# Mutating a minibinder against a DUF7674 domain-containing protein

The target was a DUF7674 domain-containing protein from unclassified Bacteroidota.

Target sequence: METRIHKALYQWFPDAFSDDKKSVIESDYITLRRLAKYEIKLINGNCENKTEPFKIINLLYSEGSLYEKNTIENEFLKVIASEEKSMTLQEHLNLMPEALRSIYLKVILQN

Starting binder, 73 residues: MDKEEFYEYLLDKLEKLYAIGEMMKNGHPFKSEENKKEYKKTFKETKKFVKEHENDFSEEDLKELKELIKKID

In silico complex, binder last:
């Protein structure tokens, strides 16, 4: 059965998933990690839509279950944080909705 | 993790701590009491790791880590 996370991400970001095996419904873990890699590409390419994944993730997180919140932190935010540098931190925080910034900072500090 | 990877990890962590500290001094809207507590805890733990492993670093590498710790304090 398709989860709320999977449904939202495939609906809003079909380009992030356009090259995969369409007969297989991937887990929330894989789907979120793939979106994180897509977001990194949008940032590195300075694409106009680079803020959109953060907006959708913030919506999913804000009303999310404990499972959904933890999965977003560990599979999406942590992947982005793994590429974070001190010199880019403020720029990348500015791409995020304010509520998500606090969560991202927690992820940075804990990892 | 070899010694070079460990040094780079600690250096990266300290540089992020410095950047976060500067943002909080300037009233950045993401600061919260929870984040302040986590920041202090992380800095304390990172200082402890540098101290416990000081003999694992070259004199030059250790000097750089200590200078960054001083900037954060």
């Amino acid at each position: 059965m398709e989860t709320r996370i999977h449904k939202a991400l495939y609906q809003w970001f079909p380009d992030a998933f356009s090259d995969d095996k369409k007969s297989v419904i991937e887990s929330d873990y894989i789907t979120l990690r793939r979106l994180a890699k897509y977001e990194i590409k949008l940032i590195n390419g300075n694409c106009e839509n680079k803020t959109e994944p953060f907006k959708i993730i913030n919506l999913l997180y804000s009303e999310g279950s404990l499972y959904e919140k933890n999965t977003i932190e560990n599979e999406f935010l942590k992947v982005i944080a793994s590429e974070e540098k001190s010199m880019t931190l403020q720029e990348h925080l500015n791409l995020m909705p304010e509520a998500l910034r606090s969560i991202y900072l927690k992820v940075i500090l804990q990892n | 993790m070899d010694k070079e990877e460990f040094y780079e990890y600690l250096l990266d962590k300290l540089e992020k701590l410095y950047a976060i500290g500067e943002m909080m001094k300037n009233g950045h809207p993401f600061k919260s009491e929870e984040n302040k507590k986590e920041y202090k805890k992380t800095f304390k733990e990172t200082k402890k790791f540098v101290k416990e492993h000081e003999n694992d670093f070259s004199e030059e590498d250790l000097k750089e880590l200590k200078e960054l710790i001083k900037k954060i304090d």

Every structure and every effect on binding reported here was computed, and none was measured in an experiment.

## Step 1: Y9E, K16R, E38R

Y9E, K16R and E38R together were predicted to destabilize the complex severely. In the template, at this point the starting design, binder Lys16 on helix 1 hydrogen-bonded to the backbone of target Glu84 and lay against Glu84, Lys85 and Ser86. Binder Glu38 on helix 2 rested on target Leu109 and Gln110, while binder Tyr9 only grazed target Asn111.

The variant could not be placed reliably on the target. The bulkier tip of arginine at 16 or the charge reversal at 38 may have been responsible, but the mutations were not separated. The template was kept.

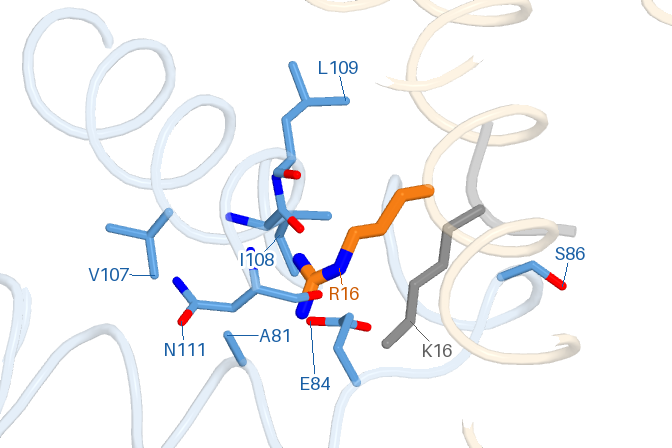
K16R near target Glu84 and Ser86, with the variant laid onto the earlier design's pose, the old side chain gray, the new one orange and target residues blue. In every panel, a dashed line is a polar contact in that particular model; some don't hold up in repeat predictions, and the text doesn't count them.

## Step 2: K16E, F30L

With K16E and F30L in place, the target was predicted to be engaged far less well than by the template. Binder Phe30, in the loop after helix 1, had covered target Leu93, Arg101 and Leu105, and its backbone had hydrogen-bonded to Ser102.

No dependable binding mode emerged. Glutamate at 16 could not donate lysine's hydrogen bond and would bring a negative charge near target Glu84, while leucine at 30 offered less surface than the ring. Either could have mattered, and neither was retained.

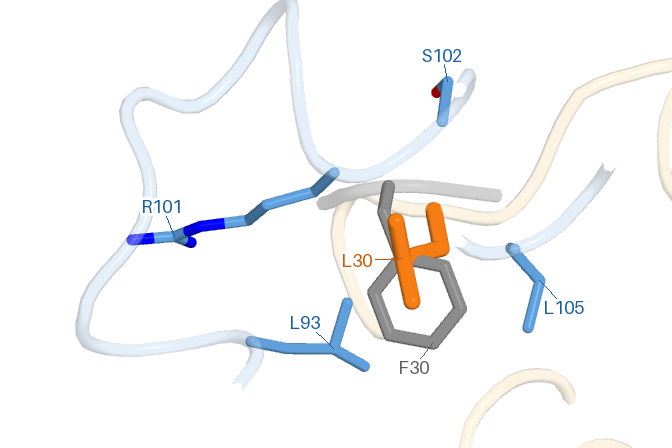
F30L beside target Leu93, Arg101, Ser102 and Leu105.

## Step 3: Y39H

The Y39H mutation decreased the binder's predicted affinity for the target. Binder Tyr39 on helix 2 had leaned on target Leu109, and histidine still did so. Since the contact survived, its quality probably suffered: a smaller, more polar ring is a poorer partner for leucine. Tyr39 stayed.

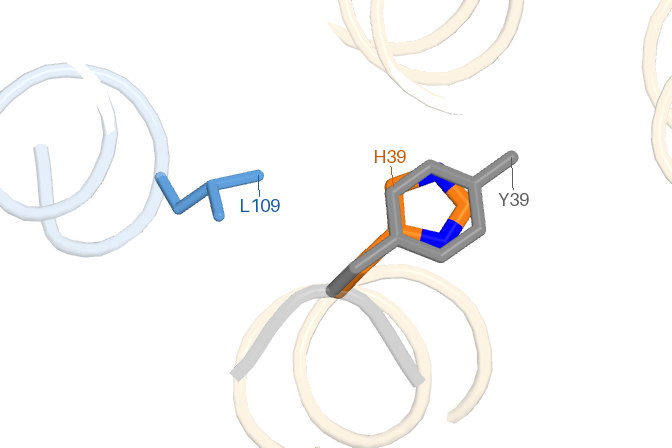
Y39H beside target Leu109.

## Step 4: N35L

The N35L variant was predicted to bind far less strongly than the template. Binder Asn35 on helix 2 had hydrogen-bonded to the backbone of target Ser102 and lain against Leu105. The variant's position on the target was uncertain. Leucine has no polar side-chain group, so losing that bond was a plausible cost in this template, which was left unchanged.

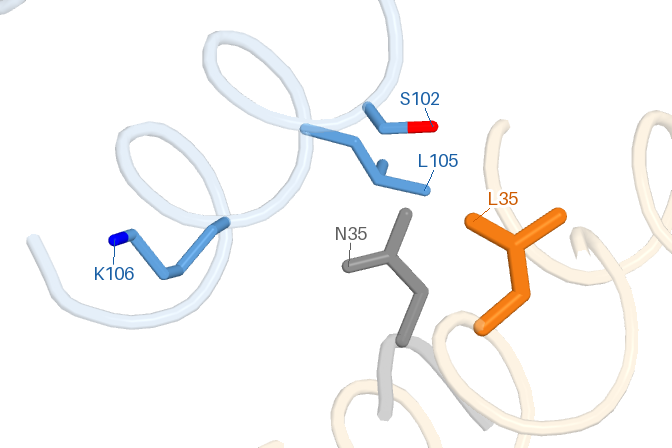
N35L near target Ser102, Leu105 and Lys106, with the variant laid onto the earlier design's pose.

## Step 5: E15Q, H28R, E38D

In the variant carrying E15Q, H28R and E38D, the modelled interaction was roughly preserved. Binder Gln15 brushed target Ser86, as Glu15 had. The binder's loop residue His28 had been in marginal contact with target Gln90 and Arg101, and arginine found no lasting partner. The shorter Asp38 still met target Leu109 but no longer reached Gln110.

Elsewhere, binder Ala19 and Asn35 settled against target Ser86 and Ser102, respectively, while binder Phe30 lost target Arg101. These small gains and losses may have balanced, and the mutations were not carried forward.

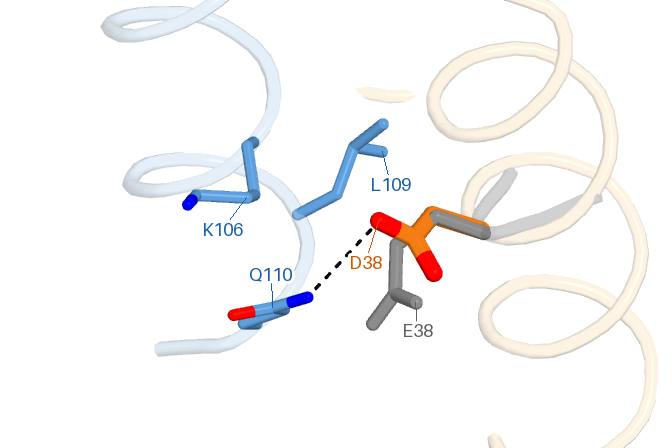
E38D beside target Lys106, Leu109 and Gln110.

## Step 6: K16V, N35Q

Taken together, K16V and N35Q appeared to disfavor binding in the prediction. Both replaced binder residues that had hydrogen-bonded to the target backbone, at Glu84 and Ser102, and the variant had no well-defined placement. Valine could not supply such a bond, and glutamine's extra methylene may have misplaced its amide. Their separate effects were unknown, and both were dropped.

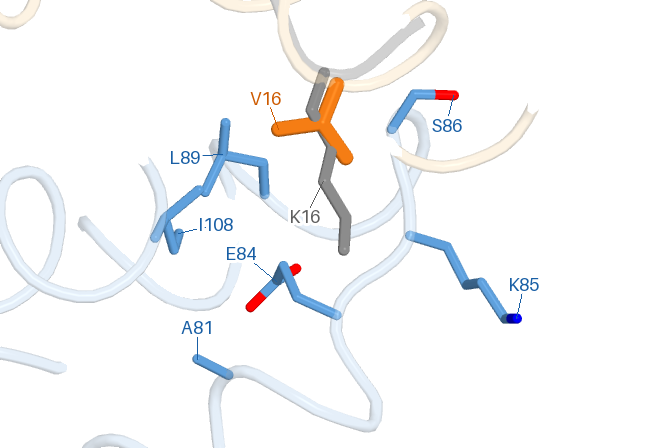
K16V near target Glu84, Lys85 and Ser86.

## Step 7: L17I, A19L

L17I and A19L, both on helix 1, left the predicted stability of the complex about unchanged. Binder Leu17 had skimmed target Leu109, and isoleucine made no persistent contact. Leucine at 19 turned alanine's faint contact with target Ser86 into a firmer one.

Binder Asp12 and Glu15 also gained hydrogen bonds to target Ser86. However, binder Lys13 lost its bonds to the backbone of target Leu109 and Asn111, and binder Lys16 no longer lay against target Glu84. Helix 1 seemed to have traded one set of contacts for another, and the template was kept.

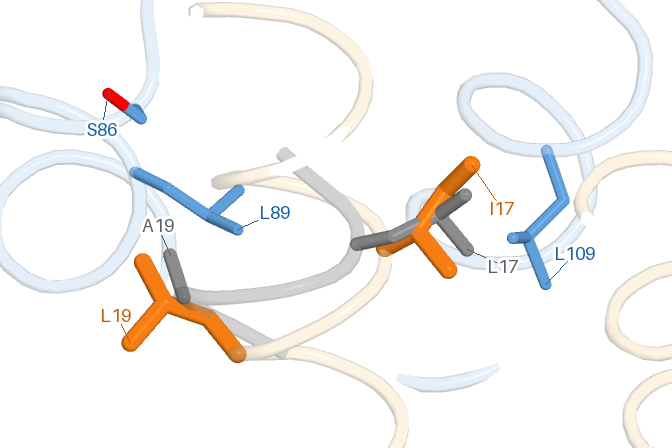
A19L and L17I with target Ser86, Leu89 and Leu109.

## Step 8: K13L, E15H, T42F

With K13L, E15H and T42F in place, predicted engagement of the target was much poorer. Binder Lys13 on helix 1 had hydrogen-bonded to the backbone of target Leu109 and Asn111, at the end of that chain. Binder Thr42 on helix 2 had both touched Leu109 and bonded to its backbone, whereas Glu15 was peripheral.

The variant could not be positioned with confidence. Leucine and phenylalanine removed hydrogen-bond donors, and the ring may also have crowded target Leu109. No single cause was isolated, and all three were discarded.

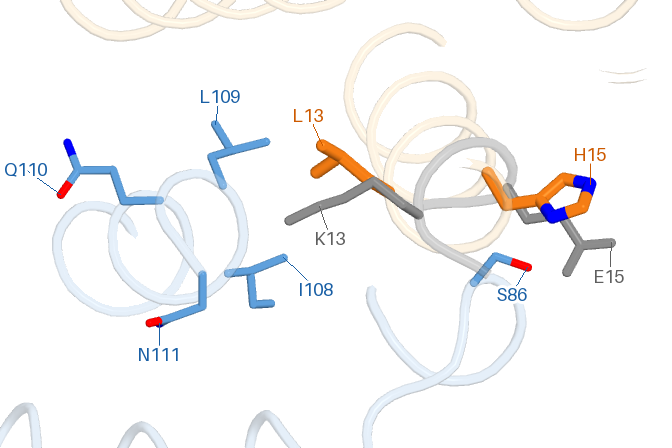
K13L and E15H with target Ser86, Leu109 and Asn111.

## Step 9: D12Q, E15Q, P29N

D12Q, E15Q and P29N sharply decreased the binder's computed affinity. Binder Asp12 on helix 1 had only grazed target Glu84 and Lys85, and Glu15 had only grazed Ser86. The binder's loop residue Pro29 had rested on target Glu98.

No reliable complex was obtained, and such modest contacts did not explain so large a loss. E15Q had been tolerated in step 5, which cast more suspicion on the lost charge at 12 or an altered loop. The template stood.

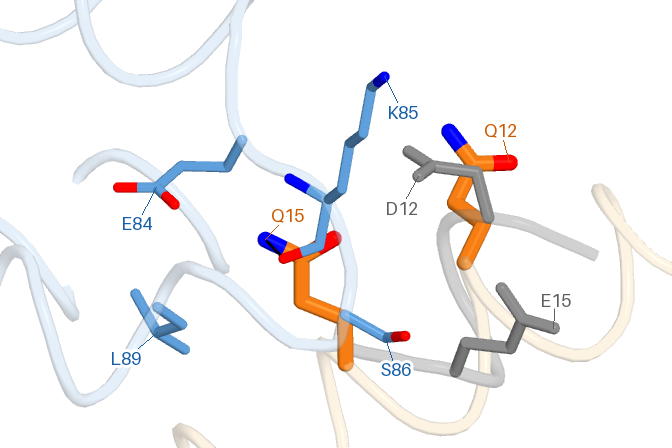
E15Q and D12Q near target Glu84, Lys85 and Ser86.

## Step 10: D12L

The D12L variant was expected to bind less strongly than the template. Leucine kept only a faint contact with target Lys85. Binder Ala19 gained a contact with target Ser86, while binder Glu38 lost target Gln110. An acidic side chain near Lys85 may have helped electrostatically even without close contact, which leucine could not do. Asp12 was retained.

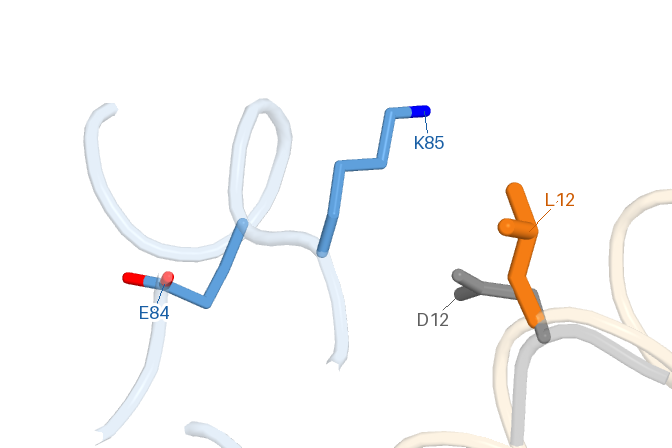
D12L beside target Glu84 and Lys85.

## Step 11: M23K

In the M23K variant, the predicted interaction was greatly weakened. Binder Met23 on helix 1 had nestled against target Leu89, Gln90 and Leu93, and with lysine the binding mode became uncertain. The two side chains are similar in length, so the likely problem was a charge placed on a largely hydrophobic patch. Met23 stayed.

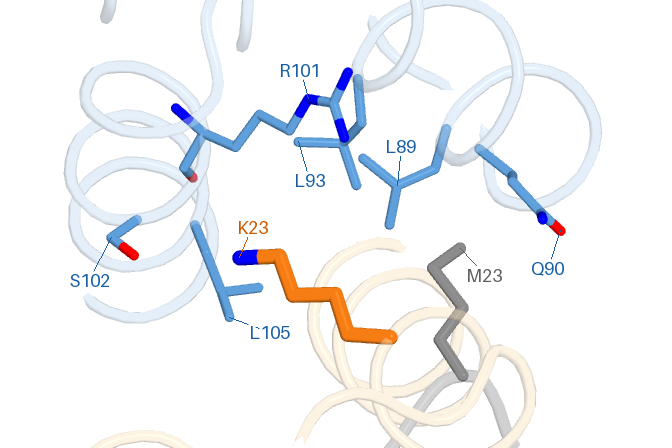
M23K near target Leu89, Gln90 and Leu93, with the variant laid onto the earlier design's pose.

## Step 12: F49L

Taken on its own, F49L appeared to favor binding in the prediction. Neither phenylalanine nor leucine at this helix 2 position made sustained contact with the target, and the only change noted elsewhere was that binder Phe30 lost target Arg101. The contacts did not explain the gain, although a shift in the binder's internal packing was possible. The F49L variant became the template.

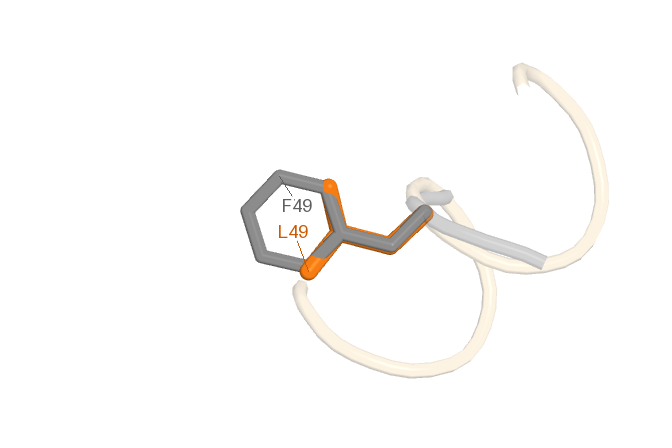
F49L, with no target residue close enough to be drawn.

## Step 13: H28I, P29V, T42A

H28I, P29V and T42A were predicted to stabilize the complex substantially. In the new template, binder His28 lay against target Gln90 and hydrogen-bonded to it; isoleucine kept the contact without the bond. Binder Pro29 had brushed target Glu98, and valine had no steady partner. Binder Thr42 now only rested on target Leu109, as did the alanine that replaced it.

Elsewhere, binder Asp12 gained a salt bridge with target Lys85. Binder Lys13 moved against target Leu109 while losing a backbone bond to Ile108, and binder Asn35 lost its bond to target Ser102. A smaller residue at 42 or a reshaped loop may have let the helices sit better, but no mutation could be credited alone. All three entered the template.

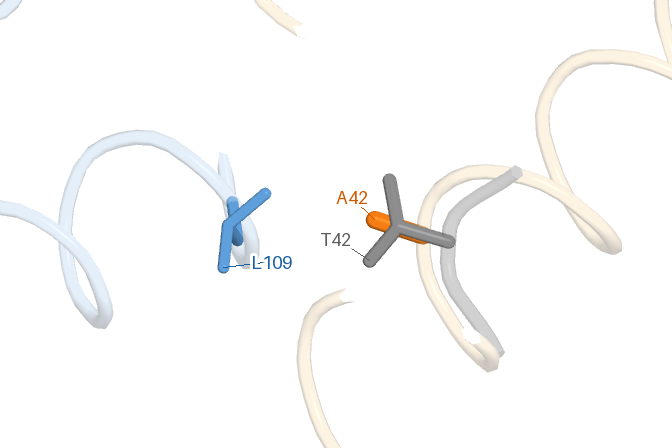
T42A beside target Leu109.

## Step 14: S32T

With S32T in place, the target was predicted to be engaged about as well as by the template. Neither serine nor threonine at this binder loop position made lasting contact with the target, so the added methyl group probably had little to act on. Ser32 was kept.

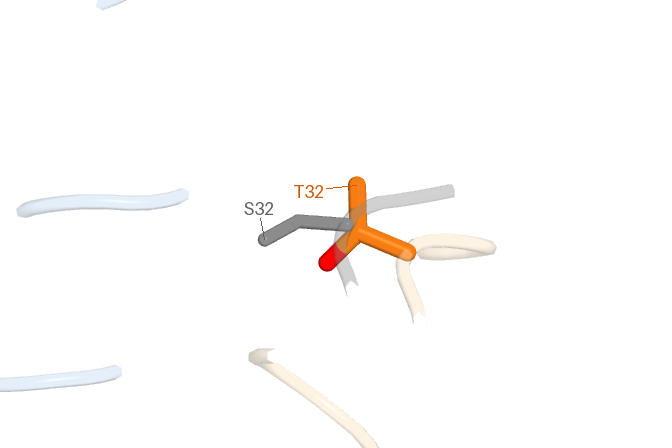
S32T, with no target residue close enough to be drawn.

## Step 15: K13S, A19L, E38D

K13S, A19L and E38D markedly decreased the binder's predicted affinity. Serine at 13 lost all of lysine's contacts with target Leu109 and Asn111. Binder Leu19 pressed on target Ser86 more firmly than alanine had. Binder Asp38 kept the hydrogen bond to target Gln110 but exchanged contact with Lys106 for Leu109. Binder Asp12 lost its salt bridge, still touching target Lys85 and now bonding to Ser86.

A19L and E38D had each appeared in roughly neutral variants of the starting design, making K13S the likeliest cause. None was adopted.

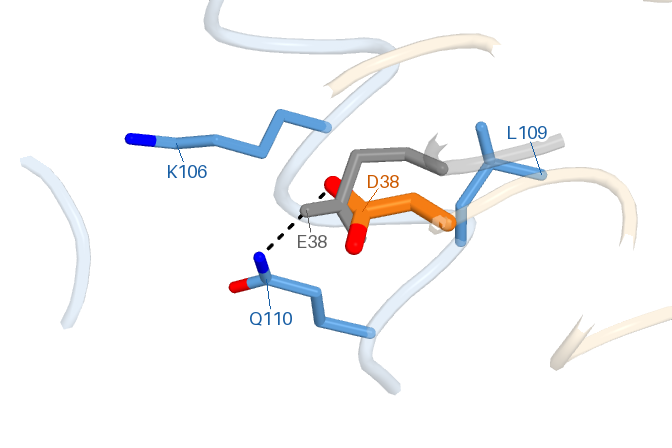
E38D beside target Lys106, Leu109 and Gln110.

## Step 16: K13Q

The K13Q variant was predicted to bind much less strongly than the template. Glutamine only skimmed target Asn111, losing the backbone hydrogen bonds and the contact with Leu109. The salt bridge between binder Asp12 and target Lys85 also disappeared.

This single mutation showed that a polar side chain was not enough. Lysine's reach and positive charge probably suited the exposed backbone oxygens at the target's chain end, consistent with the losses in variants containing leucine or serine here. Lys13 stayed.

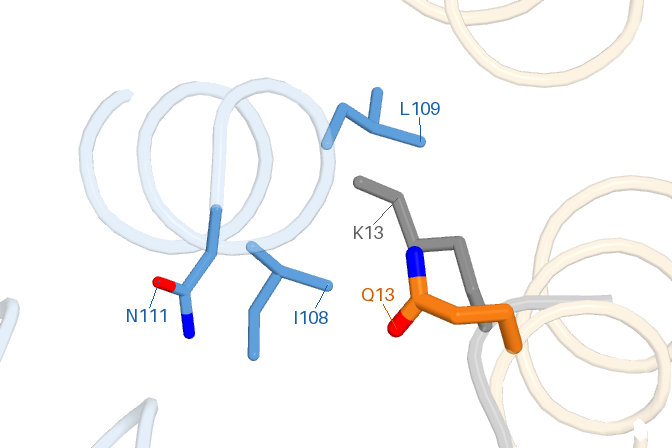
K13Q beside target Ile108, Leu109 and Asn111.

## Step 17: N35L, E52D

In the variant with N35L and E52D, the modelled interaction was strengthened. Binder Asn35 by now only grazed target Ser102 and Leu109, whereas leucine settled against Leu105. Position 52 on helix 2 had no steady target contact as either glutamate or aspartate.

N35L had been very costly in step 4, when asparagine still hydrogen-bonded to target Ser102. With that bond already gone, leucine could plausibly add hydrophobic contact at little cost, although a contribution from E52D was not excluded. Both mutations were kept.

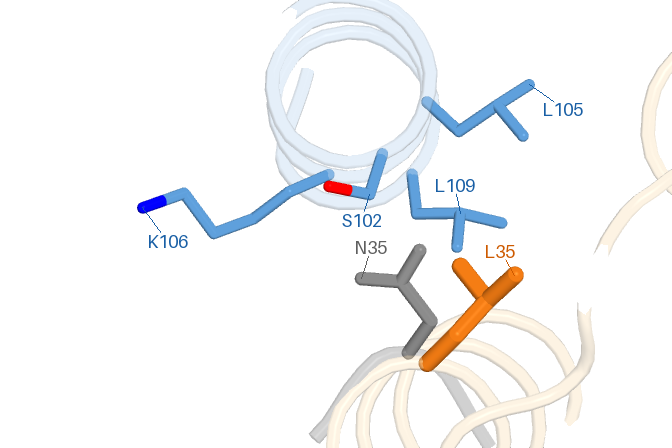
N35L beside target Ser102, Leu105, Lys106 and Leu109.

## The resulting design

The best design overall came from step 17 and carried H28I, P29V, N35L, T42A, F49L and E52D. It was predicted to bind far better than the starting design, with a confidently modelled interface.

Final sequence: MDKEEFYEYLLDKLEKLYAIGEMMKNGIVFKSEELKKEYKKAFKETKKLVKDHENDFSEEDLKELKELIKKID

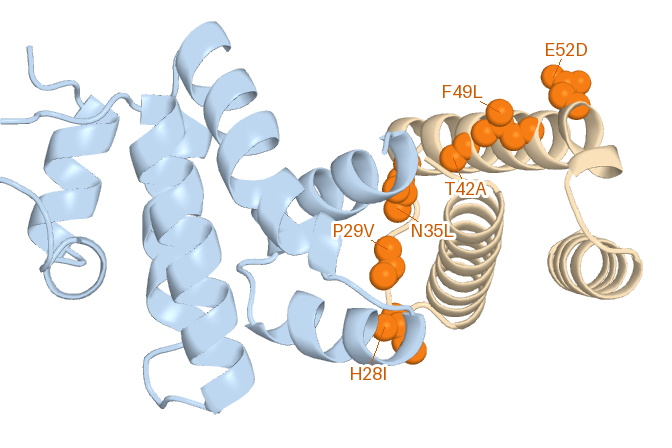
The whole final complex, with the target pale blue, the binder pale orange and the side chains that differ from the start as orange spheres.

## What the target wants from a binder

The predictions favored hydrophobic cover for the target's Leu89, Leu93, Leu105 and Leu109. In the final model, binder Ile20 spanned Leu89, Leu105 and Leu109, and Met23 covered Leu89, Gln90 and Leu93. Binder Ile28 met Gln90, Val29 and Leu35 met Leu105, and Tyr39 and the small Ala42 met Leu109. Leucine at 35 was favored only in a later template, where asparagine had lost its hydrogen bond. Leucine at 49 helped without touching the target.

Around this patch, the predictions favored charged side chains. Binder Lys13 reached the backbone of target Leu109 and Asn111, and Asp12 paired with target Lys85. Binder Lys16 bonded to the backbone of target Glu84; every variant replacing it fared worse, though each carried other mutations. Binder Glu38 bonded to target Gln110, with aspartate tolerated in one combination.

The clearest things to avoid were replacing Lys13, putting a charge such as lysine at 23, exchanging Asp12 for leucine, and exchanging Tyr39 for the smaller, more polar histidine.